The target is the Activator of Hsp90 ATPase homologue 1/2-like C-terminal domain-containing protein from Pseudomonadota.

Target sequence: MNDQIVEPTILTREYDAPIQLVFEAWTKVEHLSKWMVPMPGVSCEFTKADIKAGGESLHKMTMPNGFEMWLYSKYLEIVEPHTVVFVQSVSNEQGEILPSPQMPNWPKEMKTTVKLEENGSKTKLQLIWEPVNASSEEVAAFDSSREQHGAGWGSGLESLEKYLSEV

Starting minibinder sequence: SKAEELLKEVEELKEDIEKIESSEEFHEAFERFRELAKRFQELKKEAEESGNASEEERKILKKISYLLSAIFQFLAMFSPQL

Folding the sequences together gives this model.
Amino acid sequence: MNDQIVEPTILTREYDAPIQLVFEAWTKVEHLSKWMVPMPGVSCEFTKADIKAGGESLHKMTMPNGFEMWLYSKYLEIVEPHTVVFVQSVSNEQGEILPSPQMPNWPKEMKTTVKLEENGSKTKLQLIWEPVNASSEEVAAFDSSREQHGAGWGSGLESLEKYLSEV
Amino acid sequence: SKAEELLKEVEELKEDIEKIESSEEFHEAFERFRELAKRFQELKKEAEESGNASEEERKILKKISYLLSAIFQFLAMFSPQL
């Protein structure tokens, strides 16, 4: 029996877009690189993009001040057009997982589950975000920041809404 | 000085991001970060071109760079949209 119970962060949204387009926004590099980089001056470069069940992606974000951050993703499940599950980590350029140097107790592996369902011409989205393989200190860091989870993902899901309206 | 003024604004943003409770506040913090990062790049470029930056000014610029990187990482950790 696990000693730790982690309550995930869960958000729901409805998009005025067909389910296939929303699904592609989460699985195609041409979409990801646009909406998941929501501010001018931040670049996103994928050096590996095998976005399928069992696949991986690796991308670098570069800030206007020259700061770079590598992100490694492992795709656990992709069921078109309904489900995308991946685990994302800060990494080096080779995709080796690293702790966050600015938040050393932050979970190294965060799992994102996206579930999509048609609602007429619209799409309902449920996002579930939770640490995996996490120490008790990493779980505590996740638990202590829940207000920021909703704010950050809320902002990201609003960016997705704006992007979908412009496609 | 411009560097000291910028440091104060960056420090204020660092404190404010720990208090974010809404998507609107997150978006605003992100825009503030973008503006401060732009001003930092301009100031860094001026210091490099002049060649006259004091040791004190160089320390302030290094601190601003560190704090901006910390702010970015903080915002990125709570959302993949960065």

Every structure and binding effect described here is a computational prediction, not a measurement.

## Variant 1: F26Y and Q41S

Are F26Y and Q41S likely to make the binder stickier toward the target?

Result: No, binding is likely about the same, so the starting design remains the parent sequence.

Either ring at binder position 26 lies against target A151, G152 and S155. The shorter serine loses glutamine's hydrogen bonds to the target backbone at P64 and N65. Binder H27 gains hydrogen bonds to target S155 and E158, which may compensate.

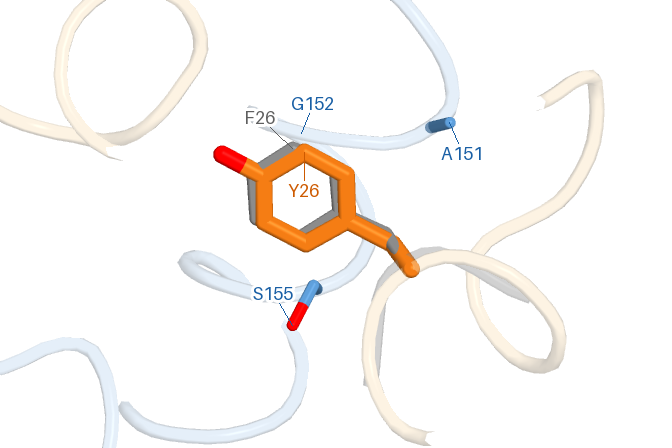
F26Y beside target A151, G152 and S155, with the old side chain gray, the new one orange and target residues blue. Here and below, any dashes link polar atoms that lie close in one sampled model; the discussion ignores those that don't recur across predictions.

## Variant 2: E21N

What is the expected effect of E21N on binding?

Result: It is expected to have little effect, and the parent sequence stays.

In the loop after the binder's first helix, glutamate only grazes target E147 and A151. Asparagine removes a negative charge and settles against E147, with no evident benefit.

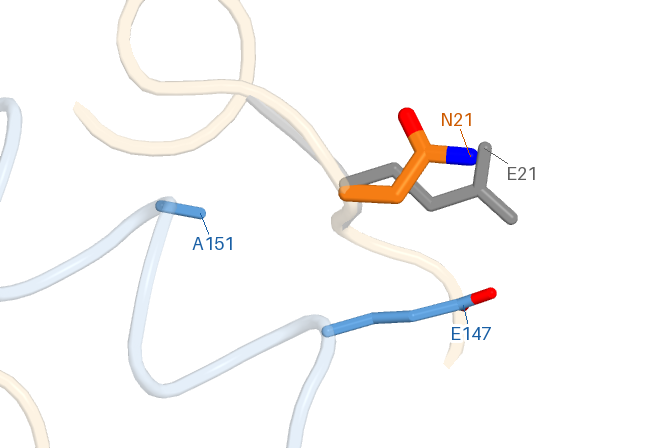
E21N beside target E147 and A151.

## Variant 3: H27K

Does H27K make this a weaker binder in the prediction?

Result: No, a stronger one is predicted, and H27K joins the parent sequence.

On the binder's second helix, histidine scarcely reaches target S155. Lysine lies along S155 and E158 and forms a salt bridge with the latter. Pairing a long, positive side chain with this acidic residue plausibly explains the gain.

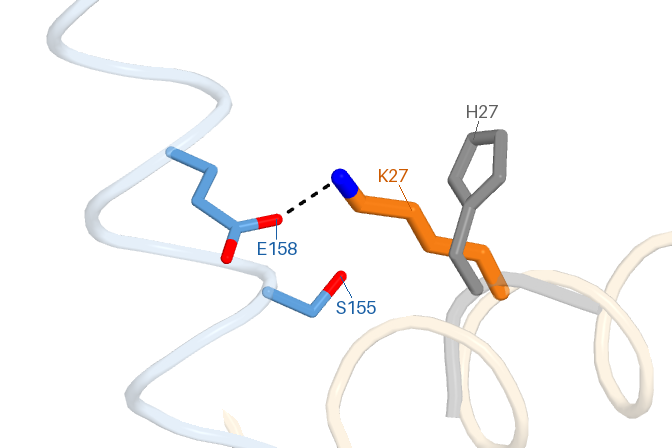
H27K beside target S155 and E158.

## Variant 4: S69N and Q73V

What impact do S69N and Q73V have on computed binding strength?

Result: Computed binding strength increases, and both changes are carried forward.

Both sit on the binder's third helix. Asparagine keeps serine's contact with target F67 and adds a hydrogen bond to N65. Valine trades glutamine's hydrogen bond to the target's Q102 backbone for a nonpolar seat among F67, P101 and M103. Either change could be responsible.

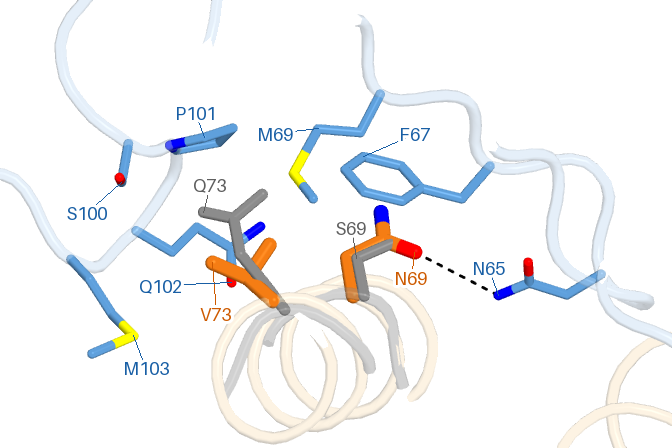
S69N and Q73V with target N65, F67, P101, Q102 and M103.

## Variant 5: M77L and Q81S

In which direction do M77L and Q81S shift predicted affinity?

Result: Upward; affinity likely rises, and both enter the parent sequence.

Binder M77 touches target M69, V90, M103 and W106, whereas leucine keeps only W106. In the binder's tail, Q81's backbone hydrogen bond to target Q88 gives way to serine resting against target M61. These contacts do not readily explain the gain.

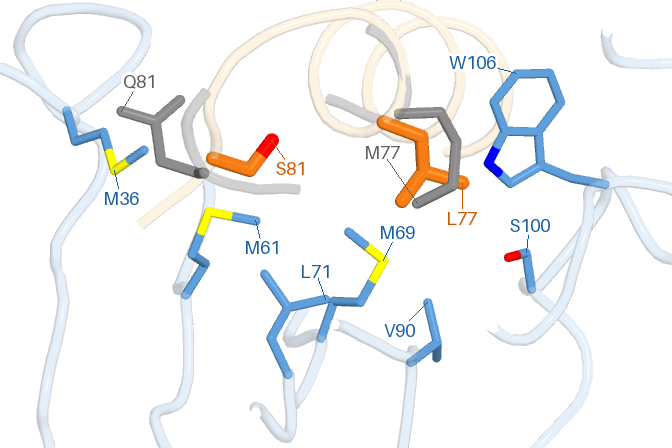
M77L and Q81S with target M61, M69, V90 and W106.

## Variant 6: I17V and S23T

Are I17V and S23T likely to make the binder stickier?

Result: No, it is likely less sticky, and neither change is kept.

Binder position 17, on the first helix, only brushes target Q148 either way. On the second helix, T23 touches target G154 and S155 but lacks serine's hydrogen bond to E158. That loss is a plausible cause, though I17V may contribute.

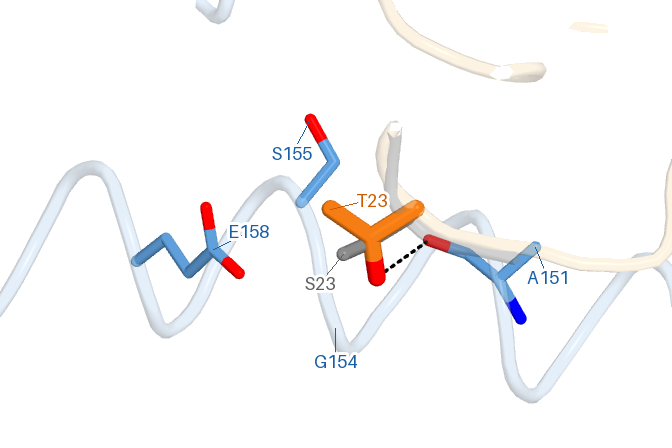
S23T beside target A151, G154, S155 and E158.

## Variant 7: R34V

What effect is R34V expected to have on binding?

Result: Essentially none is expected, so the parent sequence keeps arginine.

From the binder's second helix, arginine skims target M39 and P40. Valine makes firmer contact with M39, but binder F33 loses its own contact there. One nonpolar contact may simply replace another.

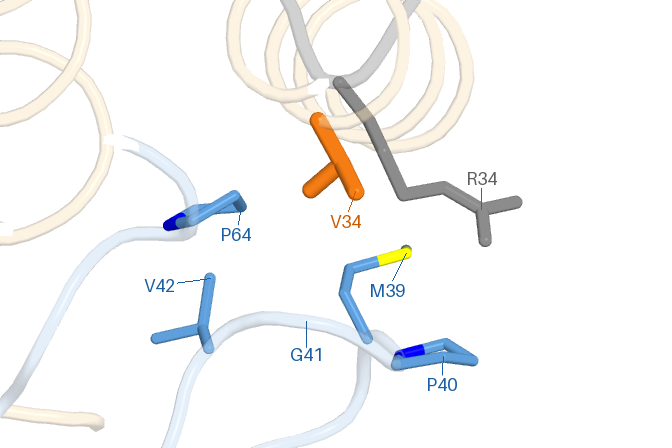
R34V near target M39, P40 and P64.

## Variant 8: F33D and L82Q

Do F33D and L82Q make this a weaker binder in the prediction?

Result: Yes, it is predicted to be far weaker, and both changes are dropped.

In the parent sequence, binder F33 leans on target M39, while the terminal L82 fills a largely nonpolar target pocket formed by L32, S33, M36, C44, F46 and H59. The variant docks differently: D33 hydrogen-bonds to target Q148, and Q82 leaves the pocket and merely grazes target E68. Polar groups are costly to bury against nonpolar surfaces, which may explain the shift, but neither change is tested alone.

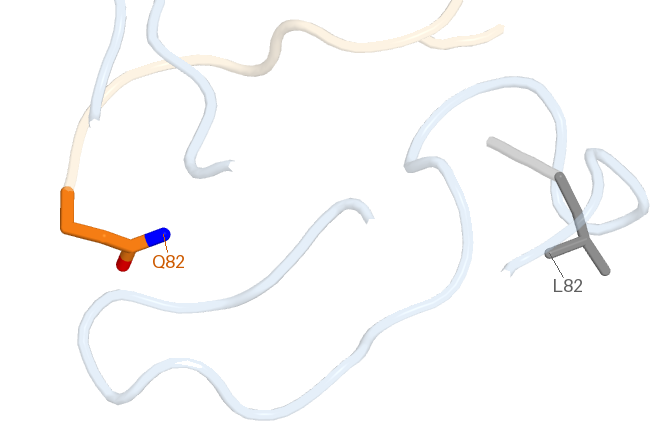
L82Q, with the old binder laid onto the new pose and no target residue close enough to draw.

## Variant 9: F78M and L82M

How do F78M and L82M affect modelled binding strength?

Result: Modelled binding strength increases, and the parent sequence takes both.

At the end of the binder's third helix, M78 retains phenylalanine's contacts with target W106, S145, Q148 and H149 but loses M103. Binder M82 stays in the pocket and reaches target F86, giving up S33, C44 and a backbone hydrogen bond with M36. Flexible, nonpolar methionine may fit one or both sites more comfortably.

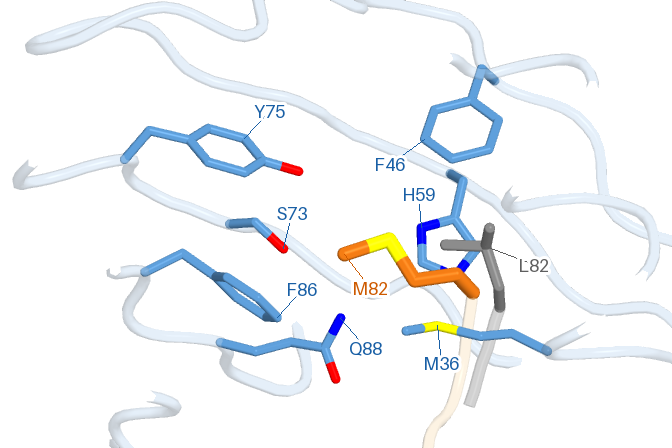
L82M among target M36, F46, H59 and F86.

## Variant 10: K38F and A76V

Which way do K38F and A76V move predicted affinity?

Result: Neither way; affinity is likely about the same, and the parent sequence stands.

Binder position 38 has no consistent target contact as either residue. On the third helix, V76 presses against target M61 and M69, which alanine hardly reaches. Binder S81 loses its contact with M61, perhaps cancelling any benefit.

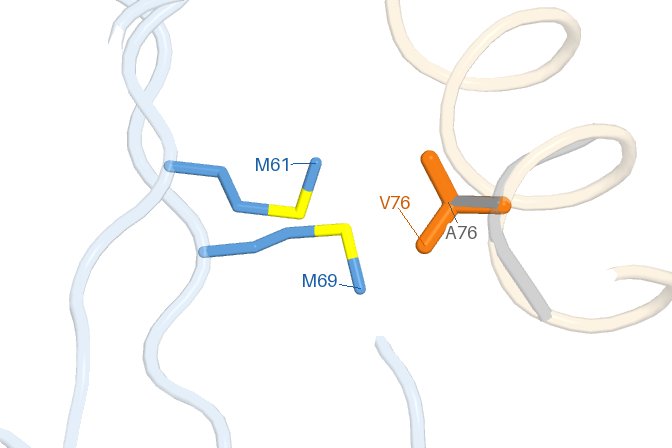
A76V beside target M61 and M69.

## Variant 11: E21K and K27H

Are E21K and K27H likely to make the binder stickier?

Result: No, it is likely about as sticky, and neither change is adopted.

Binder K21 still touches target E147 but ends the pairing of like charges there. Returning to H27 sacrifices the salt bridge with target E158. Since H27K helps on its own, E21K may be offsetting its reversal, although merely neutralizing position 21 with asparagine brings no gain.

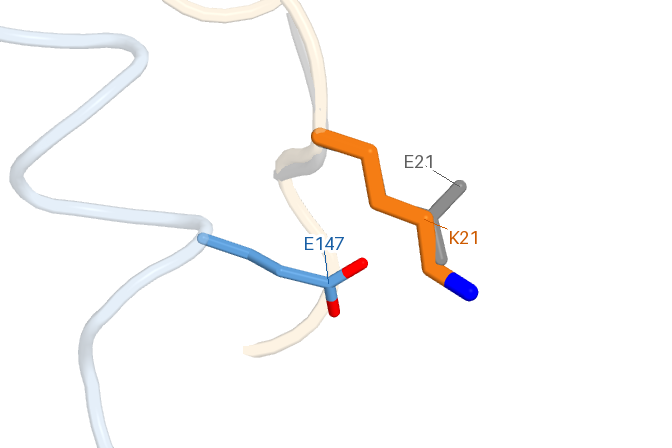
E21K beside target E147.

## Variant 12: S22T and A70I

What should we expect S22T and A70I to do to binding?

Result: They are expected to make little difference, so the parent sequence is retained.

Binder loop position 22 stays at the fringe of target A151. On the third helix, isoleucine meets target Q102 just as alanine does, so the extra nonpolar bulk finds no new partner.

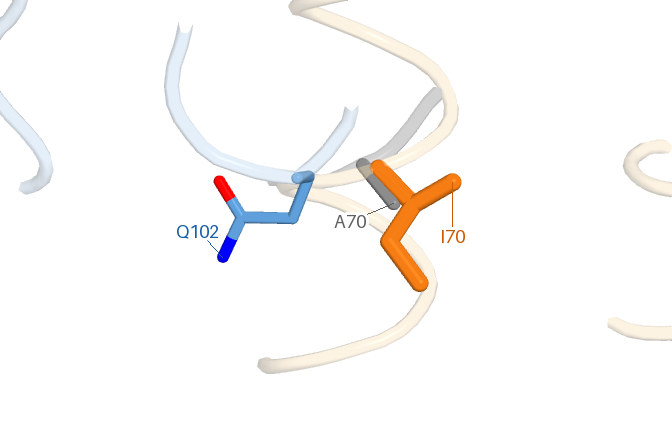
A70I beside target Q102.

## Variant 13: A70Q and A76Y

Do A70Q and A76Y make this a weaker binder in the prediction?

Result: Yes, a weaker one is predicted, and both are set aside.

Binder position 70 again touches only target Q102. Y76 reaches well beyond alanine to target M61, M69 and L71, while binder F72, V73 and P80 lose contact with target M61, M69 and M36, respectively. The ring may crowd a space that tolerates valine, though A70Q could share the blame.

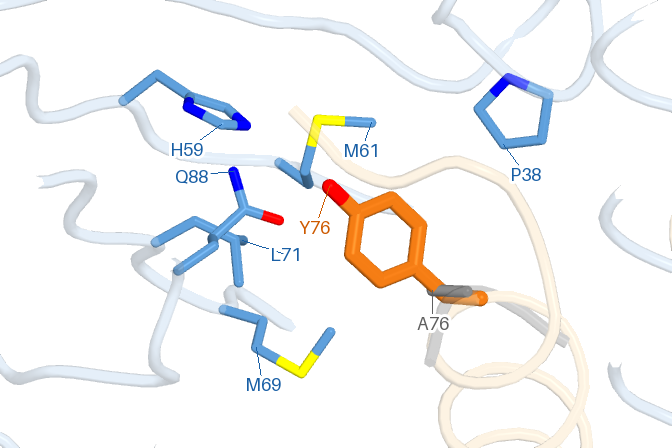
A76Y among target H59, M61, M69 and L71.

## Variant 14: F33M and A70T

What impact do F33M and A70T have on computed binding strength?

Result: Computed binding strength is largely unaffected, and the parent sequence stays.

Binder F33 spans target M39 and M63, while methionine holds only M63. T70 preserves alanine's contact with target Q102. An aromatic ring appears dispensable at binder position 33.

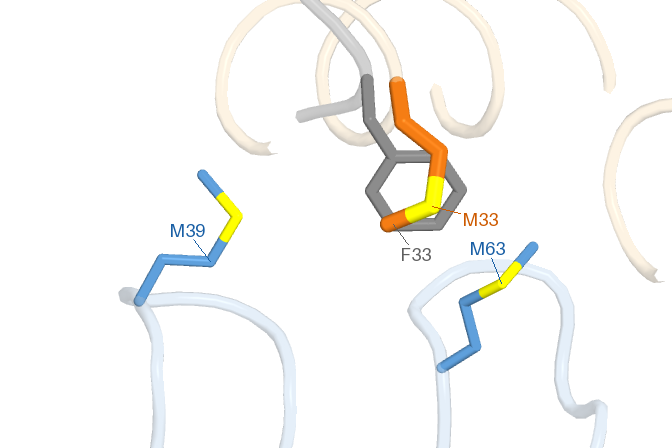
F33M beside target M39 and M63.

## Variant 15: F33V and F74W

In which direction do F33V and F74W shift predicted affinity?

Result: Neither; affinity is likely little changed, and neither is carried forward.

Binder V33 keeps target M39 and lets go of M63, again suggesting that partial nonpolar contact suffices. On the third helix, W74 meets target M103 and Q148 as phenylalanine does, while binder V73 loses M103.

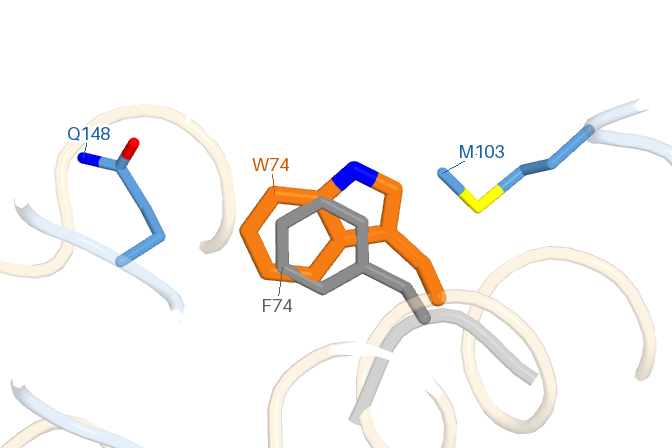
F74W beside target M103 and Q148.

## Variant 16: R34V and V73A

Are R34V and V73A likely to make the binder stickier?

Result: No, binding is likely much the same, and the parent sequence stands.

Binder position 34 touches target M39 either way. A73 gives up valine's contacts with target F67, M69, P101 and M103 and touches Q102 instead. New contacts from the binder's second helix to target M39 and P64 may compensate, or valine's packing may matter less than it appears.

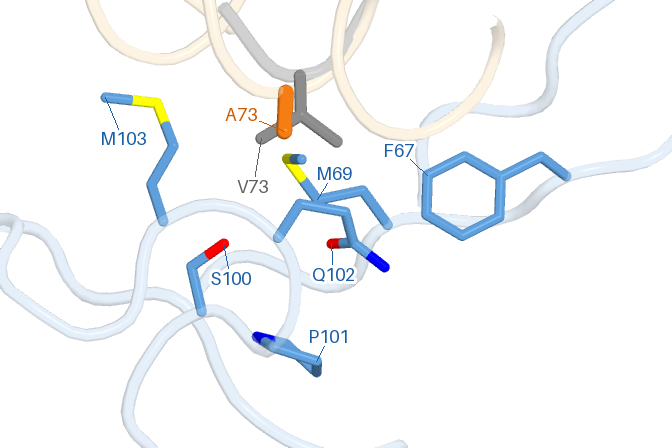
V73A with target F67, M69, P101, Q102 and M103.

## What the target wants from a binder

The best design carries H27K, S69N, Q73V, M77L, F78M, Q81S and L82M. It is predicted to bind far better than the starting design, and its interface is modelled with confidence.

Final sequence: SKAEELLKEVEELKEDIEKIESSEEFKEAFERFRELAKRFQELKKEAEESGNASEEERKILKKISYLLNAIFVFLALMSPSM

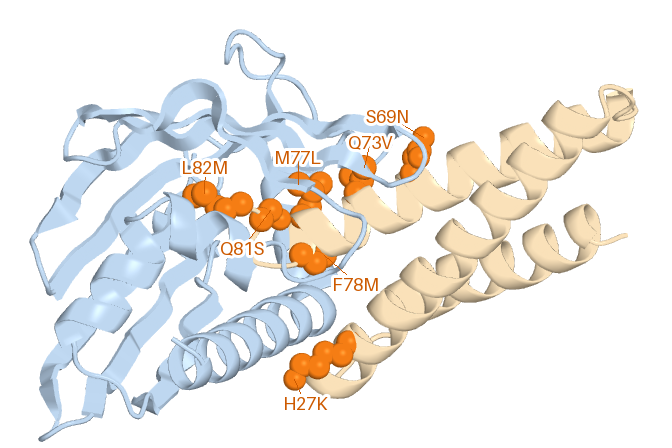
The final complex, with the target pale blue, the binder pale orange and side chains that differ from the start as orange spheres.

The predictions favor polar partners for target E158: lysine at binder position 27 for a salt bridge, the only gain traced to a single change, and serine at 23 for a hydrogen bond. Nearby, an aromatic ring at 26 covers target A151, G152 and S155.

Along the third helix and tail, they favor mostly nonpolar side chains: binder F72 against target M61, M63 and F67, binder L77 and M78 against target W106, binder P80 against target W153, and methionine at 82 in the pocket around target F46. Binder N69 supplies a hydrogen bond, while V73 and S81 are compact replacements for glutamine. The changes in this region arrive in pairs, so their individual worth is uncertain.

The predictions disfavor polar residues at binder positions 33 and 82 together, tyrosine at 76 alongside A70Q, and threonine at 23 alongside I17V. Extra bulk at 70, 74 or 76 brings no predicted gain in the combinations tried.